Engineer: The target is an AraC-type DNA-binding protein from Pseudomonadota.

Target sequence: MLINMHGKLPTLNELAAQFGCSARLLNDDFVAEFGGSIYAFITSQRLDEAHEAILQSNVPLKTLAFKLGYAHVNHFITAFRKKYGYPPGSLRKQ

Starting nanobody sequence: QVQLQESGGGLVMTGGSLRLSCAVSGRTSSVTYMAWFRQAPGKEREFVSGMEASDDTTYSADSVKDRFTISRDKTKNTVYLQMNSLKPEDTAVYYCAAELYDEDSDDDDDEYEVYWGQGTQVTVSS

Predicted structure:
Amino acid sequence: MLINMHGKLPTLNELAAQFGCSARLLNDDFVAEFGGSIYAFITSQRLDEAHEAILQSNVPLKTLAFKLGYAHVNHFITAFRKKYGYPPGSLRKQ
Amino acid sequence: QVQLQESGGGLVMTGGSLRLSCAVSGRTSSVTYMAWFRQAPGKEREFVSGMEASDDTTYSADSVKDRFTISRDKTKNTVYLQMNSLKPEDTAVYYCAAELYDEDSDDDDDEYEVYWGQGTQVTVSS
Repeated sequence: MLINMHGKLPTLNELAAQFGCSARLLNDDFVAEFGGSIYAFITSQRLDEAHEAILQSNVPLKTLAFKLGYAHVNHFITAFRKKYGYPPGSLRKQ
Repeated sequence: QVQLQESGGGLVMTGGSLRLSCAVSGRTSSVTYMAWFRQAPGKEREFVSGMEASDDTTYSADSVKDRFTISRDKTKNTVYLQMNSLKPEDTAVYYCAAELYDEDSDDDDDEYEVYWGQGTQVTVSS
């Protein structure tokens, strides 16, 4: 599971090694099939999973950010705002 | 410690305009993000428009991006929502929200917290 990789987000080279092909070939095949880079897709999928987790639980945002491979919670919050237009804390119920 | 006060709501005819204001008082230097949300009866609260405090980058929901504009007055720590071409579907309670960074928060708490105002009613009639 791509989102379950420990620590930092994998590089395209690391993913290509996991699939036994060159990074260029892996990305070119993905772009041809899906219209966007595999790295952008992985990042977007992780933010979607975070969005759902925030709606379904009271997990601390710091904990979620570290589980998803962000070095600091503010990096996660900024990426989340760029994708959705609102901070993750705004999803918590009043 | 931190207080948000919305104003500017009211009754307006379809096609009309309103300008909402949200004043933030207290720990205003800690504000990282300002936003407007709305909630119609029986519906979930939804994002309307927001602004980054650091560089004034704005975001808006697709349903309003051509009609609503978020802006601010940095000297007053006040954010505005200019609402033009209003439709009955825009009828809702509008809430101001502010994200603050709390350096002094406990390790068990998030350092970034969101505070909400009491809301202001906007009603758009046919």

Analyst: All the structures and outcomes we discuss are computed predictions, and none is a measurement.

Engineer: What does Val114→Thr do in the binder's CDR3?

Analyst: It is predicted to destabilize the complex severely. Valine rests against the target's Gly89 and Ser90, and with threonine the binder has no reliable placement. The two side chains are similar in size, so the trouble may be a hydroxyl where a methyl belongs.

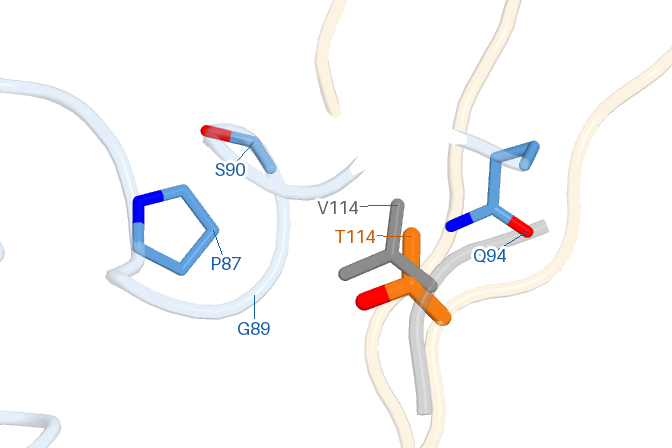
Val114→Thr, with the old side chain gray, the new one orange, and target residues Pro87, Gly89, Ser90 and Gln94 blue. Dashes in these pictures mark polar contacts in a single prediction; the text goes by what most predictions agree on, which may be fewer bonds.

Engineer: What about Tyr59→Ser in CDR2 with Asp110→Trp in CDR3?

Analyst: A large predicted loss. Tyr59 lies against the target's Lys82 and Gly85, while Asp110 touches target Pro60 and Leu61 and hydrogen-bonds to the backbone of Leu61 and Lys62. The candidate cannot be placed with confidence, and either mutation could be responsible.

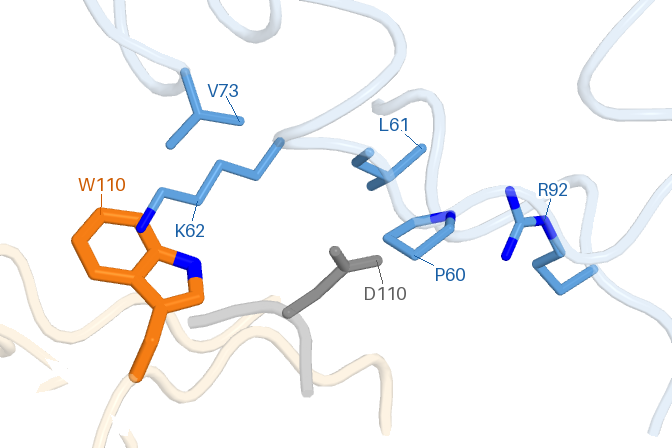
Asp110→Trp, overlaid on the earlier pose, with target Pro60, Leu61, Lys62, Val73 and Arg92.

Engineer: How does Val114→Ser fare?

Analyst: It is predicted to weaken binding sharply, leaving no dependable model of the complex. Serine is small and polar, and probably cannot replace valine's contact with target Gly89 and Ser90.

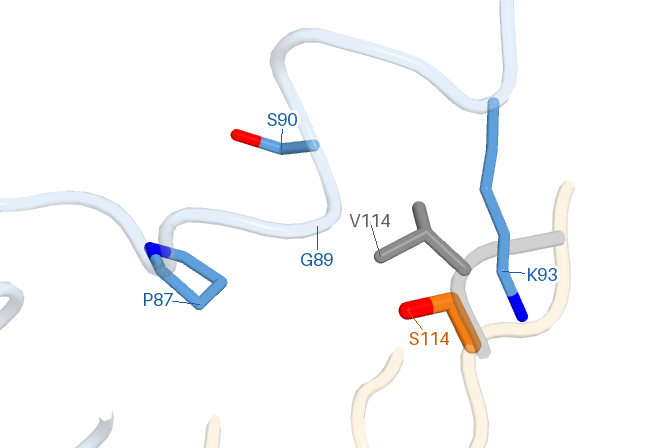
Val114→Ser beside target Pro87, Gly89, Ser90 and Lys93.

Engineer: And Tyr59→Trp together with Glu99→Met in CDR3?

Analyst: The pair is predicted to destabilize the complex greatly. Glu99 forms a salt bridge with target Arg81 and touches Pro87. Methionine removes that charge, while tryptophan enlarges the ring that meets target Lys82 and Gly85. The binding geometry becomes uncertain, and the two effects cannot be separated.

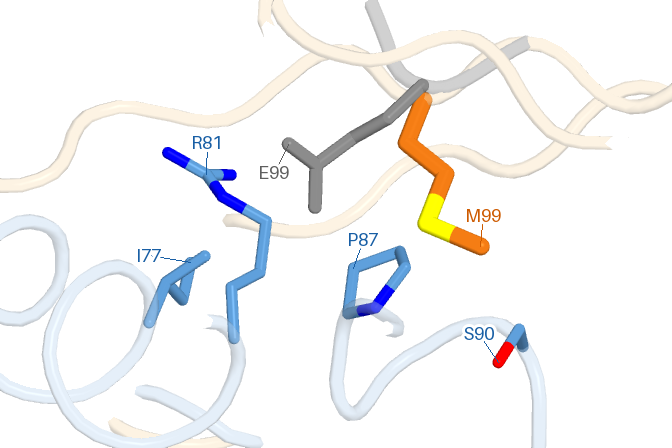
Glu99→Met, overlaid on the earlier pose, with target Ile77, Arg81, Pro87 and Ser90.

Engineer: What happens with Val114→Ala?

Analyst: A large predicted loss, with no convincing bound arrangement. Alanine adds no polarity, which suggests that the contact with target Gly89 and Ser90 also needs enough bulk.

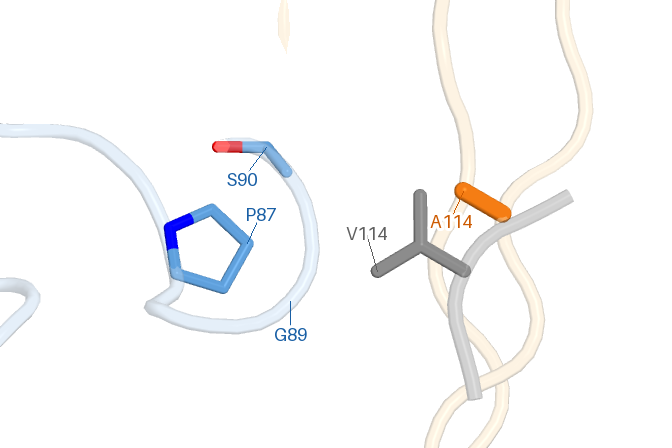
Val114→Ala beside target Pro87, Gly89 and Ser90.

Engineer: What does Tyr59→Glu do?

Analyst: It is predicted to weaken binding greatly. A carboxylate could in principle pair with target Lys82, but no trustworthy interface emerges. Charge seems a poor substitute for a ring lying across that lysine and Gly85.

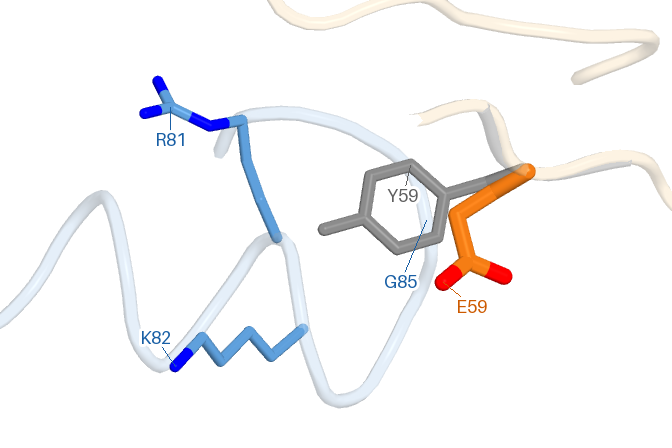
Tyr59→Glu, overlaid on the earlier pose, with target Arg81, Lys82 and Gly85.

Engineer: And Tyr59→Ala?

Analyst: That also brings a large predicted loss and an uncertain placement. Removing the ring without adding charge points to tyrosine's broad surface as what matters against target Lys82 and Gly85. The starting design remains the baseline.

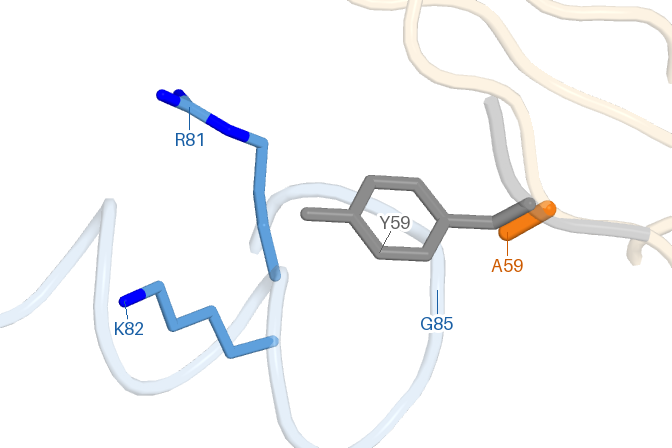
Tyr59→Ala beside target Arg81, Lys82 and Gly85.

Engineer: How does Glu113→Ile in CDR3 fare?

Analyst: It is predicted to stabilize the complex, and this candidate becomes the baseline. Neither residue keeps a consistent contact with the target, so the contacts do not explain the gain.

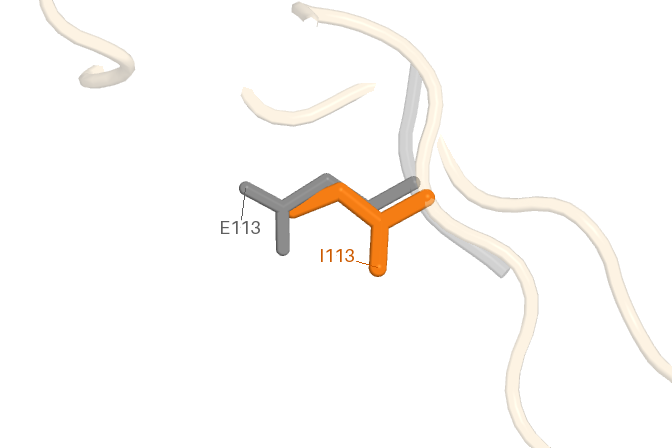
Glu113→Ile, with no target residue near enough to be drawn.

Engineer: With Ile113 in place, what about Tyr112→Arg in CDR3?

Analyst: A predicted loss. Tyrosine sits against Val73 and Ile77 on a target helix. Arginine keeps the Ile77 contact and hydrogen-bonds to target Asn74, but leaves Val73. Elsewhere, binder Tyr33 gains contact with target Tyr86, while binder Asp110 loses target Leu61 and binder Val114 loses target Ser90. The new contacts apparently do not cover those losses.

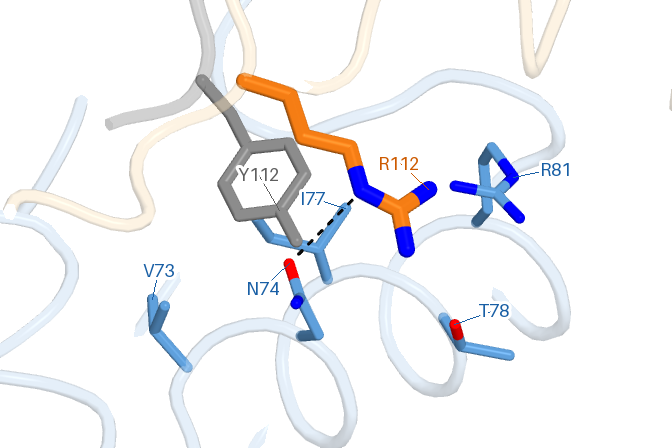
Tyr112→Arg beside target Val73, Asn74, Ile77, Thr78 and Arg81.

Engineer: And Tyr112→Leu?

Analyst: It is predicted to strengthen binding, so it joins the baseline. Leucine also leaves target Val73, but nestles against Asn74 and Ile77, and its backbone hydrogen-bonds to Asn74. Binder Asp110 gives up target Leu61 and bonds to Asn74 through its own backbone. Binder Glu111 now touches target Val73, and framework Arg45 hydrogen-bonds to the backbone of target Arg92. A smaller hydrophobic side chain may let the loop settle better against the helix.

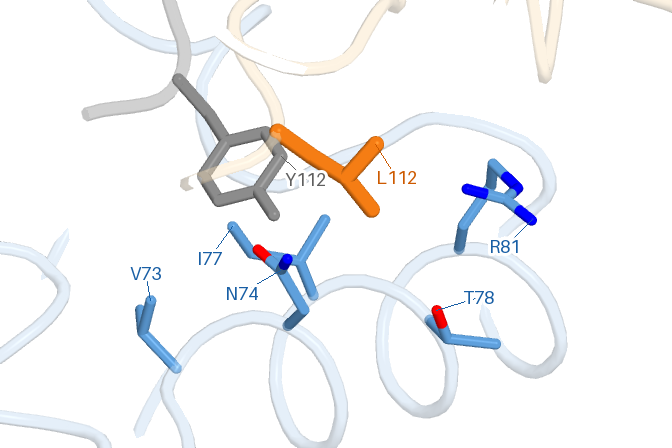
Tyr112→Leu beside target Val73, Asn74, Ile77, Thr78 and Arg81.

Engineer: What does Glu99→Leu do?

Analyst: It is predicted to destabilize the complex severely, and the binder's position becomes unclear. Leucine could offer nonpolar surface to target Pro87 but cannot form the salt bridge with Arg81, so the charge is probably important. The earlier methionine candidate fits that reading.

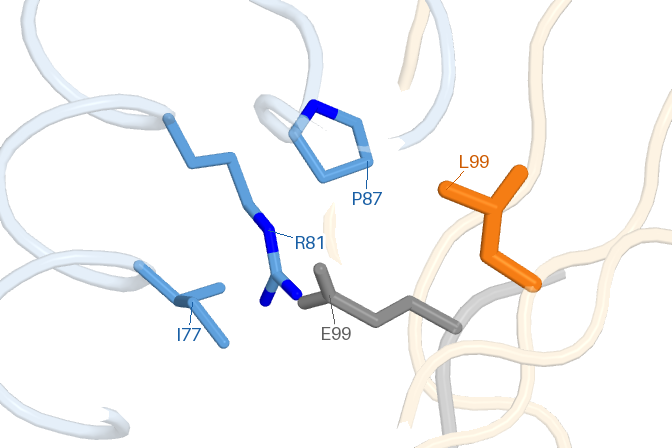
Glu99→Leu beside target Ile77, Arg81 and Pro87.

Engineer: What about Tyr101→Trp in CDR3?

Analyst: A large predicted loss, with no reliable interface. Tyrosine only grazes target Asn74, so its contacts do not account for an effect this big.

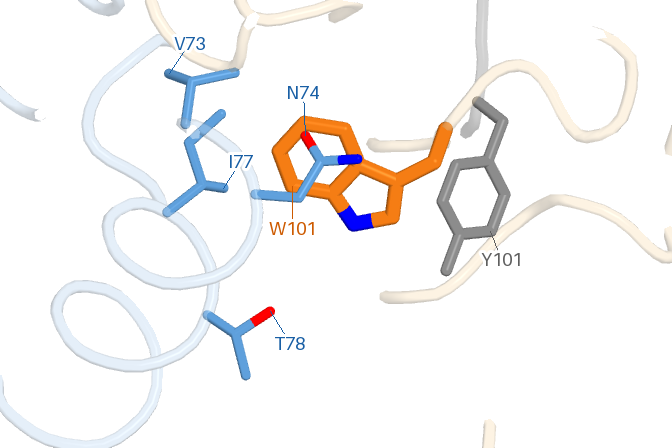
Tyr101→Trp, overlaid on the earlier pose, with target Val73, Asn74, Ile77 and Thr78.

Engineer: How do Tyr33→Asn in CDR1 and Glu52→Asp in CDR2 fare together?

Analyst: They are predicted to weaken binding sharply. Tyr33 contacts the target's Arg81, Gly85 and Pro87 and hydrogen-bonds to the Gly85 backbone, while Glu52 rests against Arg81 and forms a salt bridge with it. The candidate has no well-defined placement. Both replacements are shorter and may fail to reach, but neither can be blamed alone.

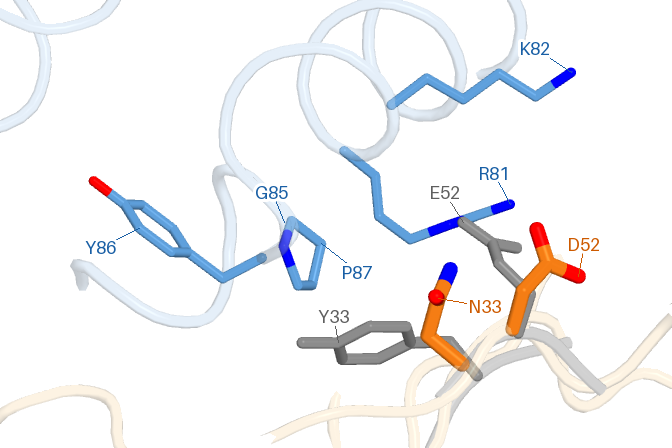
Tyr33→Asn and Glu52→Asp, overlaid on the earlier pose, with target Arg81, Lys82, Gly85, Tyr86 and Pro87.

Engineer: What happens with Leu112→Glu?

Analyst: It is predicted to destabilize the complex. Glutamate keeps target Ile77 but leaves Asn74, instead touching Leu61 and hydrogen-bonding to the Gly89 backbone. Binder Tyr59 gains contact with target Lys82, and binder Tyr101 with target Val73 and Asn74. However, the hydrogen bonds from binder Arg45 and Asp110 disappear, as does binder Val114's contact with target Pro87. The charge may push the loop into a less favorable seating.

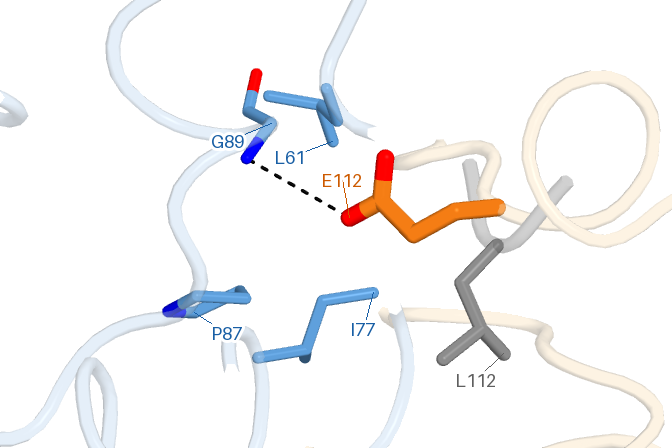
Leu112→Glu, with the old binder overlaid on the new pose, near target Leu61, Ile77, Pro87 and Gly89.

Engineer: And Thr32→Asp in CDR1 with Val114→Leu?

Analyst: A predicted gain, and both mutations enter the baseline. Threonine only brushes target Arg81, whereas aspartate forms a salt bridge with it. Valine by now touches target Pro87 and Gly89, and leucine extends that to Ser90. Framework Phe37 also meets target Tyr86, and binder Asp108 pairs with target Lys62. Some packing is lost, between binder Tyr33 and target Gly85 and between binder Glu52 and target Arg81. The added charge and the added bulk could each help, but their contributions are not isolated.

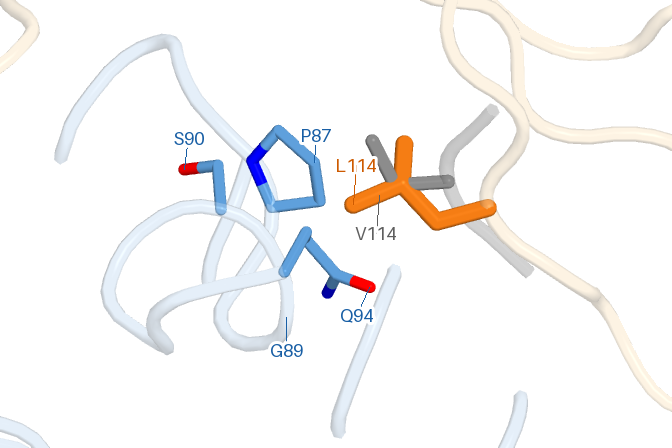
Val114→Leu beside target Pro87, Gly89, Ser90 and Gln94.

Engineer: What about Tyr59→Ser with Leu114→Ser?

Analyst: The predicted loss is large, and no credible bound arrangement remains. The candidate removes both the ring over target Lys82 and Gly85 and the leucine against Pro87, Gly89 and Ser90. Earlier single mutations suggest that shrinking either position could be enough.

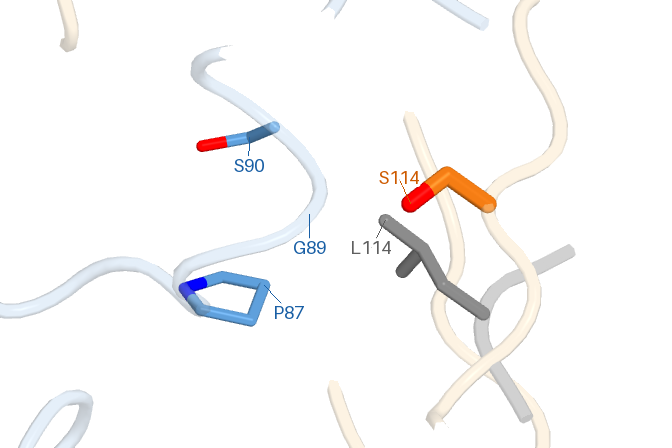
Leu114→Ser beside target Pro87, Gly89 and Ser90.

Engineer: How does Leu112→Asn fare?

Analyst: It is predicted to weaken binding. Leucine engages target Asn74 and Ile77, but asparagine holds no lasting contact. Binder Asp110 also loses its bond to target Asn74, and binder Phe37 leaves target Tyr86. Since asparagine is fairly close to leucine in shape, nonpolar character appears to matter here.

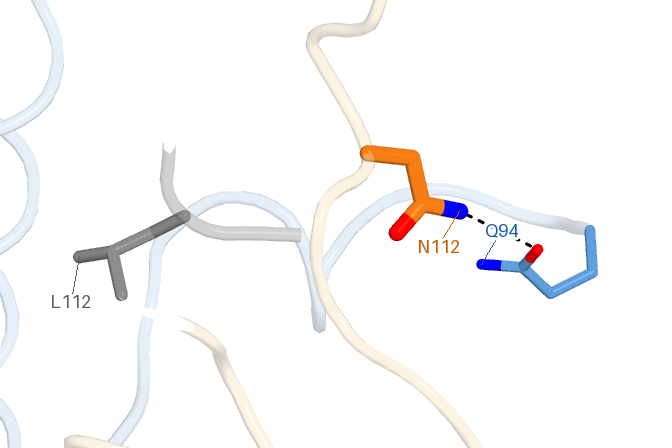
Leu112→Asn, with the old binder overlaid on the new pose, near target Gln94.

Engineer: Which design is best overall?

Analyst: The one carrying Thr32→Asp, Tyr112→Leu, Glu113→Ile and Val114→Leu. It shows a large predicted gain over the start, and its interface is modelled with confidence.

Final sequence: QVQLQESGGGLVMTGGSLRLSCAVSGRTSSVDYMAWFRQAPGKEREFVSGMEASDDTTYSADSVKDRFTISRDKTKNTVYLQMNSLKPEDTAVYYCAAELYDEDSDDDDDELILYWGQGTQVTVSS

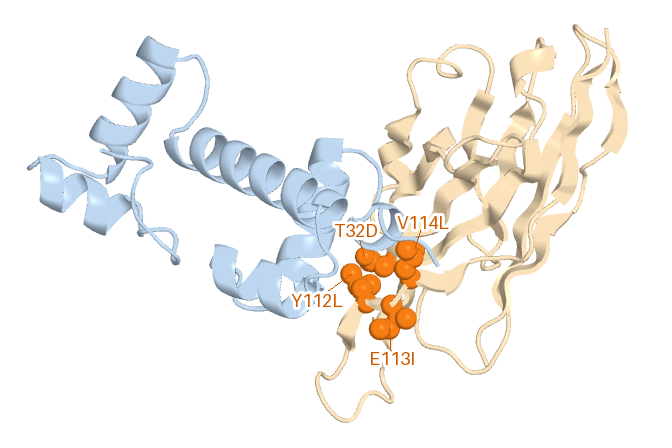
The whole final complex, with the target pale blue, the binder pale orange, and side chains that differ from the start as orange spheres.

Engineer: So what does this target want from a binder?

Analyst: The predictions favor acidic side chains around target Arg81, supplied by binder Asp32, Glu52 and Glu99, with the most direct evidence for Glu99. They also favor aromatic rings over the target's stretch from Arg81 to Pro87, notably binder Tyr59 and probably Tyr33. Framework Phe37, Arg45, Phe47 and Trp116 add contacts, though no candidate tests them.

In CDR3, the predictions favor leucine at 112 against target Asn74 and Ile77, and a branched hydrophobic residue, valine or leucine, at 114 beside target Gly89. Isoleucine is preferred to glutamate at binder position 113 for reasons that are unclear. On the binder, the changes to avoid are small or polar residues at 114, charged or small polar ones at 112, loss of the ring at 59, loss of the charge at 99, and tryptophan at 101.